Designing a minibinder against Natterin-3

The target is Natterin-3 from Mirini, possibly a single domain of the protein.

Target sequence: MAGYGWVPPSHCSGTFHWVPSNDGSVPPGAVQAGQDGDGGPLFVGRAFHQGDVIPCKVSVTHGCAYLPFGGQEVMSHNYEVLVSRHIAWQPSRDGEIPSDAIRIGQSSDGEPLYAGRVMHEGTFTPGKVHPSHKCLYIPYGGEEIRFTEYEIMILI

Starting binder sequence: QALPANLTPDEEMAVVILRMMLTDIEQNPGKYERQRKKRGKKYLQILDVEGFEELKERARAYLAQ

The predicted pose of the binder on its target:
């Protein structure tokens, strides 16, 4: 509602939006991208860190988001959750960005960042596709882990 | 606070970055370095459009410190 507090879910599209969330909460319609090792669901999010808006994994069971940055898995209690019924995952590699990919965030240098995921140790973990680095990074086990083949998130 | 329907992708991202930066500052006082302020000034420059006056005012007040 514009007069009281219209809060866009990135309200430029009717097919997806972003919901500010915290402490492991996720809204109805959140995009599940995988599971952690204990079976808890992981959702697609984004969080601010050090000037970047970074695609991240939101863990309900751990009560936070985890994001890949600077070689580390960084925890954040504040993040935004992607809400949509129009998401698919397609194979990608080497930082290639299909035209249907959603711009999730941006590095401090102005480079668009995208959401991706990879099967690692038996489950999918979502993370950040960094085009100039030609890879996906996932936050996993305290580290930022690099993969050159993965799935990238697209809008359908 | 409404997003104009005709923002470029860079302008949309500037709104997102400025909003999330200000939230992070409020949640983590004393965490910020000179580089984050320099980046914030860049995004204010990109967001040279009509609208978002409250967001812009908050960002400018922080960045002028």
């Amino acid at each position: 509602m514009a007069g009281y507090g219209w809060v866009p879910p990135s309200h430029c599209s009717g097919t997806f939006h972003w919901v500010p969330s915290n402490d492991g909460s996720v809204p109805p319609g959140a995009v599940q991208a995988g599971q952690d090792g204990d079976g808890g669901p992981l959702f697609v999010g984004r969080a601010f860190h050090q000037g970047d808006v970074i695609p991240c994994k939101v863990s309900v069971t751990h009560g936070c988001a985890y994001l890949p940055f600077g070689g580390q898995e960084v925890m954040s209690h504040n993040y935004e959750v992607l809400v949509s019924r129009h998401i698919a995952w397609q194979p990608s590699r080497d930082g290639e960005i299909p035209s249907d990919a959603i711009r999730i965030g941006q590095s401090s240098d102005g480079e668009p960042l995208y959401a991706g995921r990879v099967m690692h140790e038996g489950t999918f973990t979502p993370g950040k596709v960094h085009p100039s680095h030609k890879c996906l990074y996932i936050p996993y086990g305290g580290e930022e882990i690099r993969f050159t083949e993965y799935e990238i998130m697209i809008l359908i | 606070q409404a997003l104009p329907a005709n923002l470029t992708p860079d302008e949309e991202m500037a709104v997102v970055i400025l909003r999330m930066m200000l939230t992070d500052i409020e949640q983590n006082p004393g965490k910020y370095e000179r580089q984050r302020k320099k980046r914030g000034k860049k995004y204010l420059q990109i967001l040279d459009v009509e609208g978002f006056e409250e967001l812009k005012e908050r960002a400018r007040a922080y960045l002028a410190q």

All structures and binding effects described here are computed predictions, not measurements.

Step 1. Q: The binder's Thr23, in helix 1, has no steady contact with the target. Is predicted binding preserved in the Thr23Tyr variant? A: No, it is reduced. The variant finds no reliable docking position, so there are no contacts to explain the loss. The starting design remains the current lead.

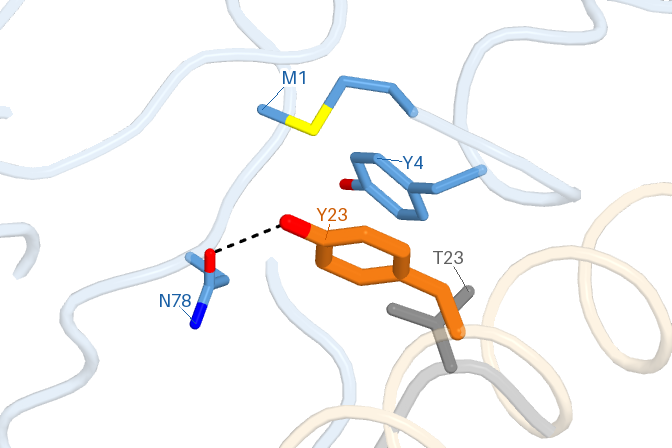
Thr23Tyr near target Met1, Tyr4 and Asn78, with the old side chain gray, the new one orange and target residues blue. Throughout, dashed lines are the polar contacts of just the one model drawn; the text goes by what most predictions agree on, which may be fewer bonds.

Step 2. Q: In helix 1, Met13 rests against target Arg103, Gly105 and Gln106, while Gln27 grazes target Asn78. Is Met13Glu with Gln27Arg positive, negative or null for predicted affinity? A: Negative, most likely. The model cannot place this variant with confidence. A charged glutamate may be a poor substitute for methionine's nonpolar packing, though Gln27Arg could also contribute.

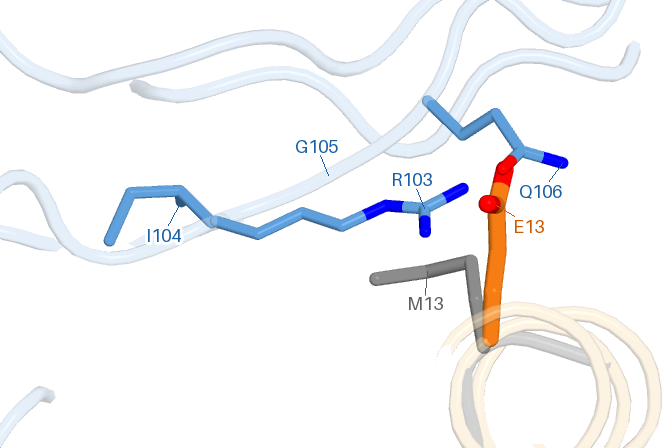
Met13Glu, laid onto the current lead's pose, beside target Arg103, Gly105 and Gln106.

Step 3. Q: Asp10, in helix 1, forms a salt bridge with target Arg103, which Met13 also touches. Is predicted binding diminished by Asp10Val with Met13Gln? A: Yes, diminished, and no dependable pose emerges. Valine cannot pair with arginine's charge, and glutamine is more polar than methionine, so either mutation could be responsible.

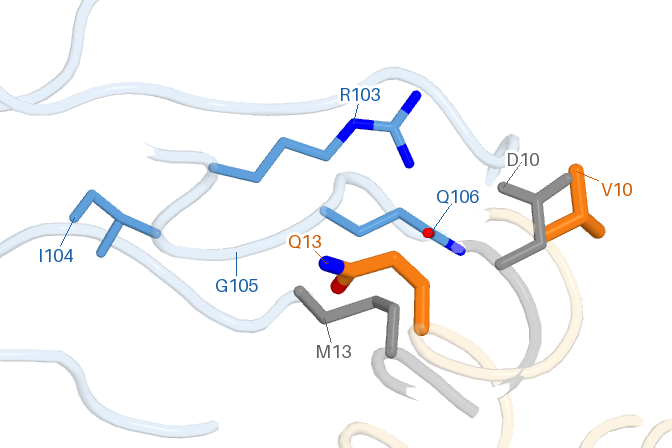
Asp10Val and Met13Gln beside target Arg103, Ile104, Gly105 and Gln106.

Step 4. Q: Met20, in helix 1, lies across target strand residues Arg46, Ala47, Phe48, Val53 and Glu80. Would Met20Val be predicted to bind better or worse than the current lead? A: Worse, with an uncertain pose. Valine is also hydrophobic, but it is short and branched, and probably cannot cover the surface that a long, flexible methionine reaches.

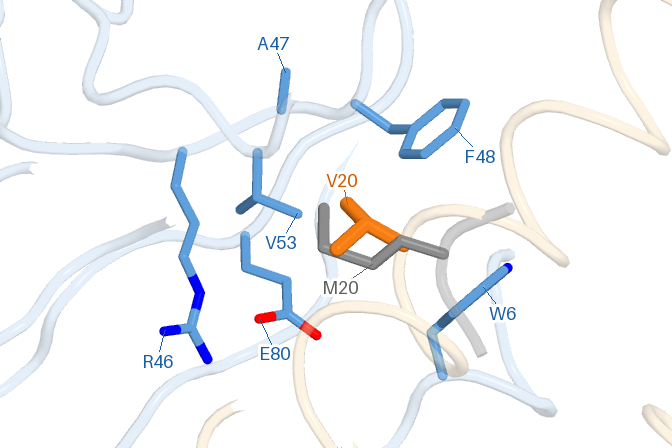
Met20Val among target Arg46, Ala47, Phe48, Val53 and Glu80.

Step 5. Q: Arg39, in helix 2, leans on target Ser108. Is predicted binding preserved in the Arg39Gln variant? A: Preserved and improved. Gln39 sits against the target's loop residue Gly51 and hydrogen-bonds to its backbone, while binder Val16 gains contact with target Val53. Glycine leaves its backbone accessible, which plausibly suits a neutral amide of this length. The variant becomes the current lead.

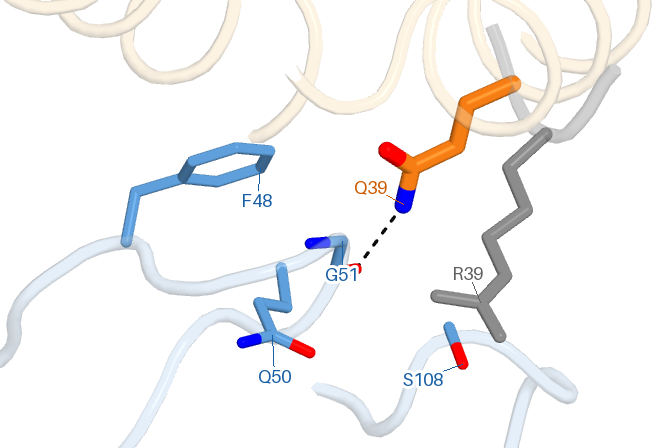
Arg39Gln near target Phe48, Gln50, Gly51 and Ser108.

Step 6. Q: Asp10 pairs with target Arg103, and Met21, in helix 1, contacts target Phe48. Is Asp10Glu with Met21His positive, negative or null for predicted affinity? A: Negative, most likely. His21 still meets Phe48, but Glu10 only brushes Arg103. The binder shifts, losing Val16's contact with target Val53 and Gln39's hold on target Gly51. Keeping a charge does not guarantee keeping a salt bridge, although the polar histidine may share the blame.

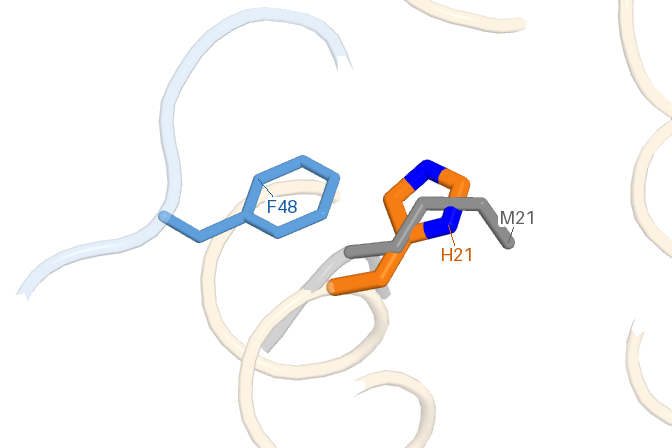
Met21His beside target Phe48.

Step 7. Q: Glu11, in helix 1, makes no lasting target contact, and Met21 touches target Phe48. Is predicted binding diminished by Glu11Gln with Met21Leu? A: No; it is enhanced. Gln11 stays clear of the target, and Leu21 keeps the Phe48 contact. Leucine favors helices and may fit the aromatic ring well, but the contacts are unchanged and neither mutation can be singled out. Both carry forward.

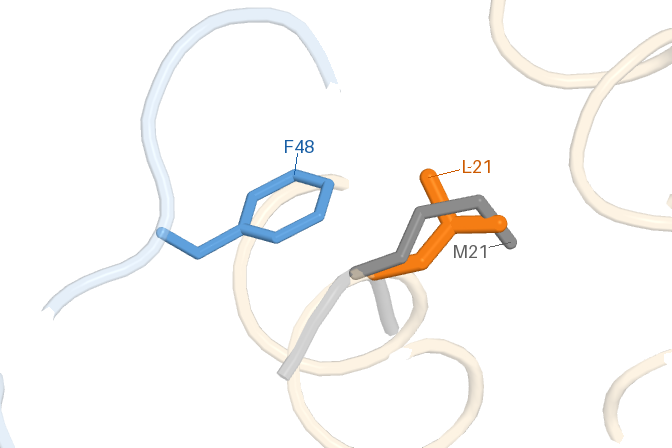
Met21Leu beside target Phe48.

Step 8. Q: Gln39 hydrogen-bonds to the backbone of target Gly51. Would Gln39Tyr be predicted to bind better or worse than the current lead? A: Worse. Tyr39 lies against target Gly51 and Ser108 without the hydrogen bond, and the pose shifts, bringing binder Thr23 against target Asn78. The added packing apparently fails to compensate for the lost bond.

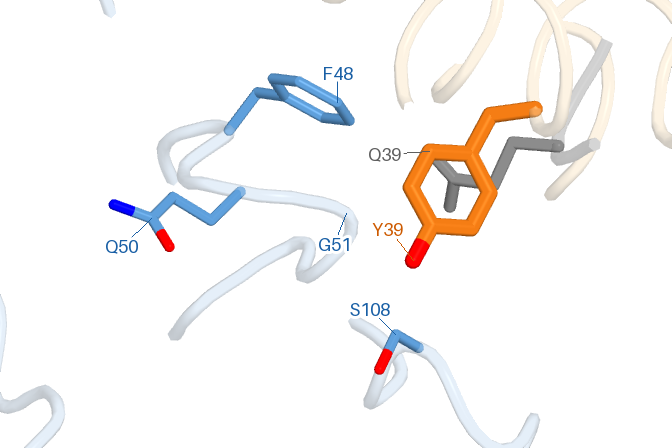
Gln39Tyr near target Phe48, Gln50, Gly51 and Ser108.

Step 9. Q: Met13 covers the target patch around Gly105, and Met20 the patch around Phe48 and Val53. Is predicted binding preserved with Met13Leu and Met20Glu? A: No, it is greatly reduced, and the docking is unreliable. Glu20 would put a charge against hydrophobic side chains and near the target's acidic Glu80. That is a plausible cause, but the effect of Leu13 cannot be separated from it.

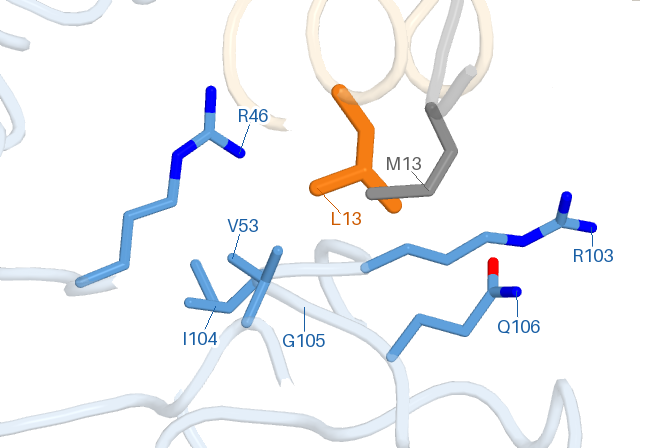
Met13Leu near target Arg103, Gly105 and Gln106.

Step 10. Q: Met13 rests on target Arg103, Gly105 and Gln106, Asp24 in helix 1 meets target Phe48, and the binder's loop residue Tyr32 grazes target Gln50. Are Met13Glu, Asp24Gly and Tyr32Met together positive, negative or null for predicted affinity? A: Strongly negative, most likely, with no trustworthy pose. Glu13 again accompanies a loss, and glycine both removes a contacting side chain and may loosen the helix.

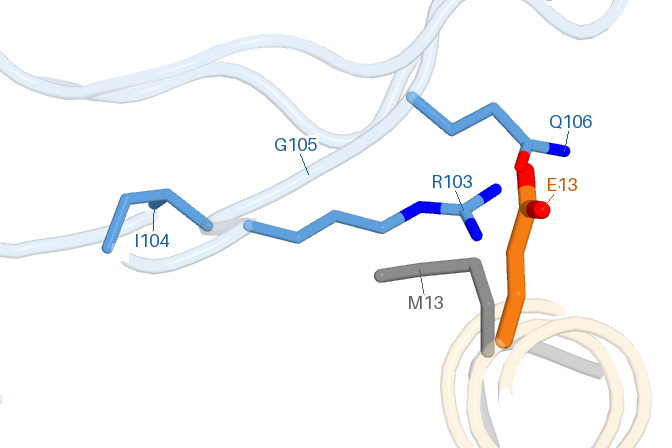
Met13Glu, superimposed on the current lead's pose, beside target Arg103, Gly105 and Gln106.

Step 11. Q: Ala2 in the binder's opening loop, Thr23 in helix 1 and Gly40 in helix 2 all lack steady target contacts. Is predicted binding diminished by Ala2Glu, Thr23Tyr and Gly40Ala? A: No; it is enhanced. In a shifted pose, Tyr23 spreads over target Gly3, Tyr4 and Asn78 and hydrogen-bonds to Asn78. Glu2 and Ala40 stay off the target, though alanine may steady its helix. Since Thr23Tyr alone lost ground in step 1, any benefit seems to depend on these companions or on the mutations adopted in between. All three carry forward.

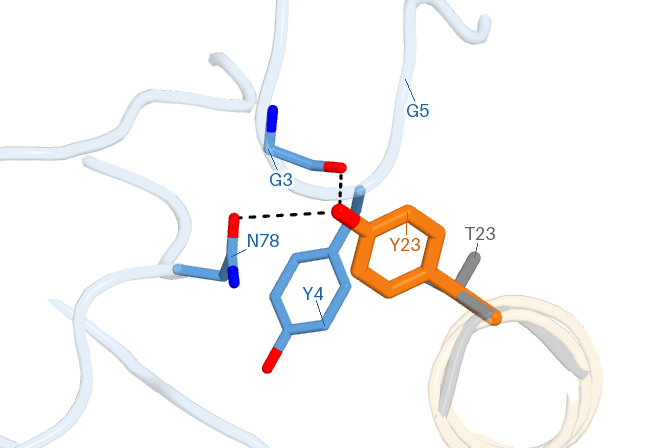
Thr23Tyr near target Gly3, Tyr4 and Asn78, with the old binder laid onto the new pose.

Step 12. Q: In helix 1, Glu12 skims target His11, Val15 has no steady partner, and Leu21 contacts target Phe48. Would a variant with Glu12Asp, Val15Ile and Leu21Lys be predicted to bind better or worse than the current lead? A: Far worse, and its placement is uncertain. The first two mutations are conservative, so suspicion falls on the charged lysine replacing a hydrophobic partner for Phe48, though it is not tested alone.

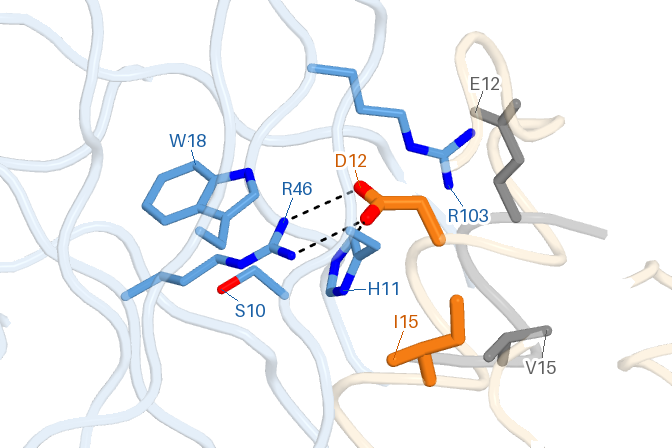
Glu12Asp and Val15Ile near target Ser10, His11, Trp18, Arg46 and Arg103.

Step 13. Q: Val16, in helix 1, nestles against target Arg46 and Val53, and Leu21 against target Phe48. Is predicted binding preserved with Val16Ser and Leu21Met? A: No, it falls sharply, and no convincing pose is found. Earlier leads tolerated Met21, which suggests that the small serine gives up useful packing at position 16. Both mutations may contribute.

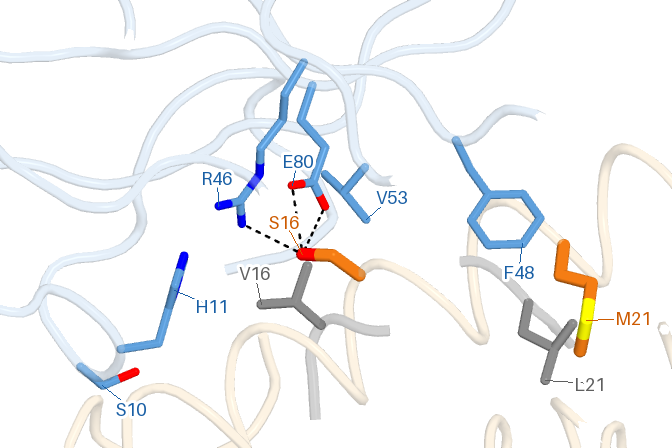
Val16Ser and Leu21Met near target Arg46, Phe48 and Val53.

Step 14. Q: Val16 contacts target Arg46 and Val53, while the binder's loop residue Lys31 has no regular partner. Is Val16Thr with Lys31Gln positive, negative or null for predicted affinity? A: Positive, most likely. Thr16 keeps both contacts and adds a hydrogen bond to Arg46, while Gln31 stays off the target. Threonine offers a hydroxyl along with the branched shape that serine lacks, which may explain the gain, though Lys31Gln could also help. Both join the current lead.

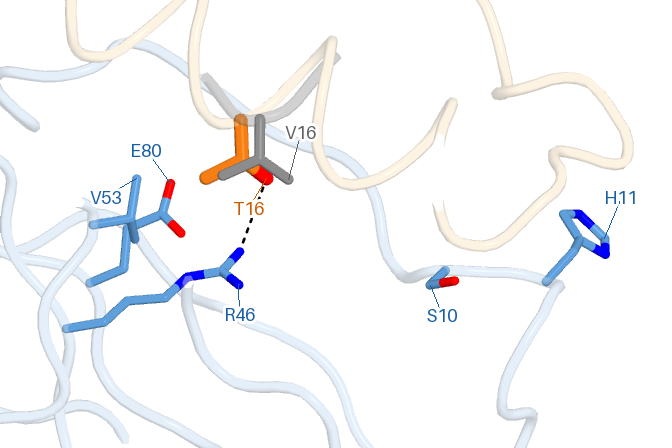
Val16Thr near target Arg46, Val53 and Glu80.

Step 15. Q: Tyr32 lightly touches target Gln50, and Tyr43, in helix 2, hydrogen-bonds to target Gln106. Is predicted binding diminished by Tyr32Asp with Tyr43Ile? A: No; it is enhanced. Neither new residue holds a steady target contact. Binder Ile17 regains the contact with Gln106 that it had at the start, while Thr16 loses target Val53. These changes do not clearly explain the gain, but Tyr43's hydrogen bond appears dispensable. Both mutations are kept.

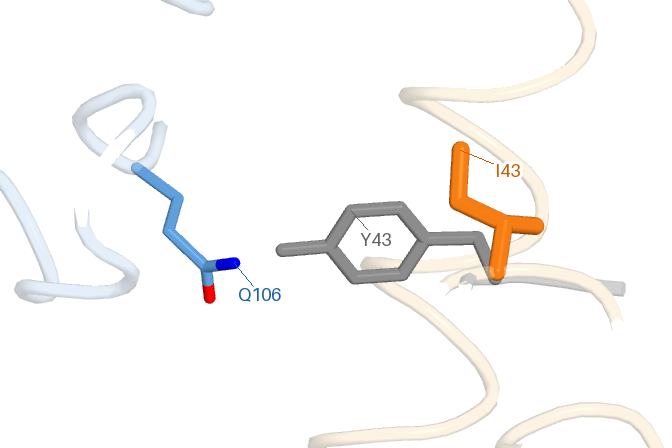
Tyr43Ile beside target Gln106.

Step 16. Q: Met20 now touches target Tyr4, Arg46, Phe48, Val53 and Glu80, and Tyr23 lies on target Gly3, Tyr4 and Asn78, hydrogen-bonding to the last. Would Met20Trp with Tyr23Leu be predicted to bind better or worse than the current lead? A: Far worse. Trp20 keeps Phe48 and Glu80 but trades its other partners for target Asn78 and Tyr79, and Leu23 has no steady contact. Binder Pro4 stops packing against target His11, and Thr16 against Arg46. Tryptophan may be too bulky for methionine's site, while leucine lacks tyrosine's reach and hydroxyl.

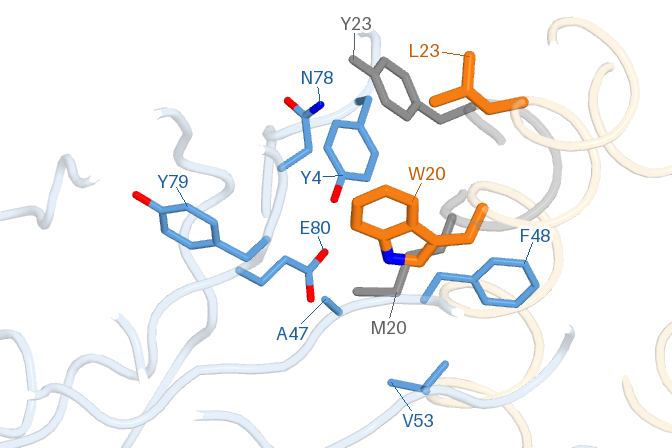
Met20Trp and Tyr23Leu near target Tyr4, Phe48, Val53, Asn78, Tyr79 and Glu80.

Step 17. Q: Met13 rests on target Arg103, Gly105 and Gln106, Ile17 in helix 1 also meets Gln106, and Gln39 bonds to the backbone of target Gly51. Is predicted binding preserved with Met13Tyr, Ile17Met and Gln39Leu? A: No, it is greatly reduced, with no settled pose. Leucine's side chain cannot make the hydrogen bond, and tyrosine may crowd position 13, but the individual effects are unresolved.

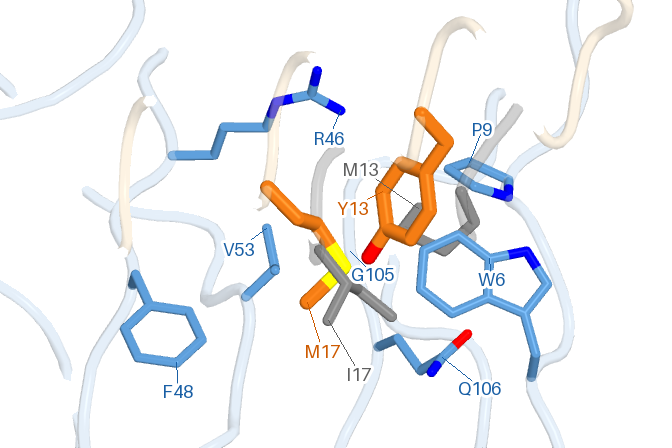
Met13Tyr and Ile17Met near target Arg46, Phe48, Val53, Gly105 and Gln106.

The best design overall comes from step 15. It is predicted to bind far better than the starting design, with a confidently modelled interface.

Final binder sequence: QELPANLTPDQEMAVTILRMLLYDIEQNPGQDERQRKKQAKKILQILDVEGFEELKERARAYLAQ

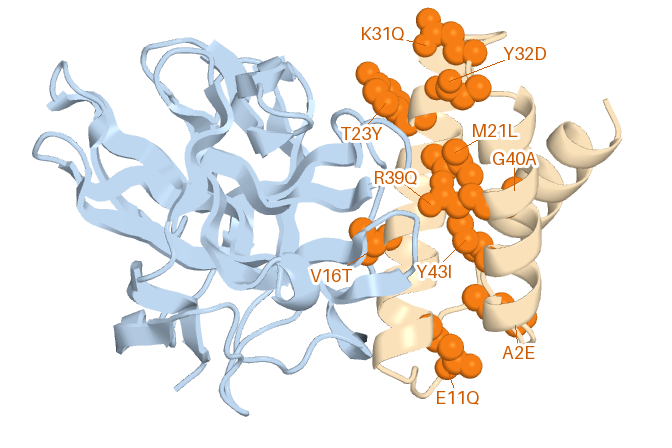
The final complex, with the target pale blue, the binder pale orange and side chains that differ from the start shown as orange spheres.

Against this target, the predictions favor a helix with flexible, nonpolar side chains at its center. Binder Met20 covers target Tyr4, Arg46, Phe48, Val53 and Glu80, and Met13 covers Arg103, Gly105 and Gln106. Every variant replacing either methionine fares worse, though only Met20Val is tested alone. Leu21 and Asp24 add contact with target Phe48, and Ile17 with Gln106.

Around this core, the predictions favor well-placed polar groups: Asp10 and Arg19 for salt bridges to target Arg103 and Glu80, Thr16 for a hydrogen bond to Arg46, and Gln39 for one to the Gly51 backbone. Tyr23 suits target Tyr4 and Asn78 in the later designs. At the edges, the backbone of binder Pro4 and Ala5 bonds to target His11, and binder Phe52 meets target Pro8.

Choices to avoid, judging mostly from combined mutations, are charged residues at binder positions 13, 20 and 21, a short or very bulky side chain at 20, serine at 16, and replacements for Asp10 or Gln39 that give up their polar bonds.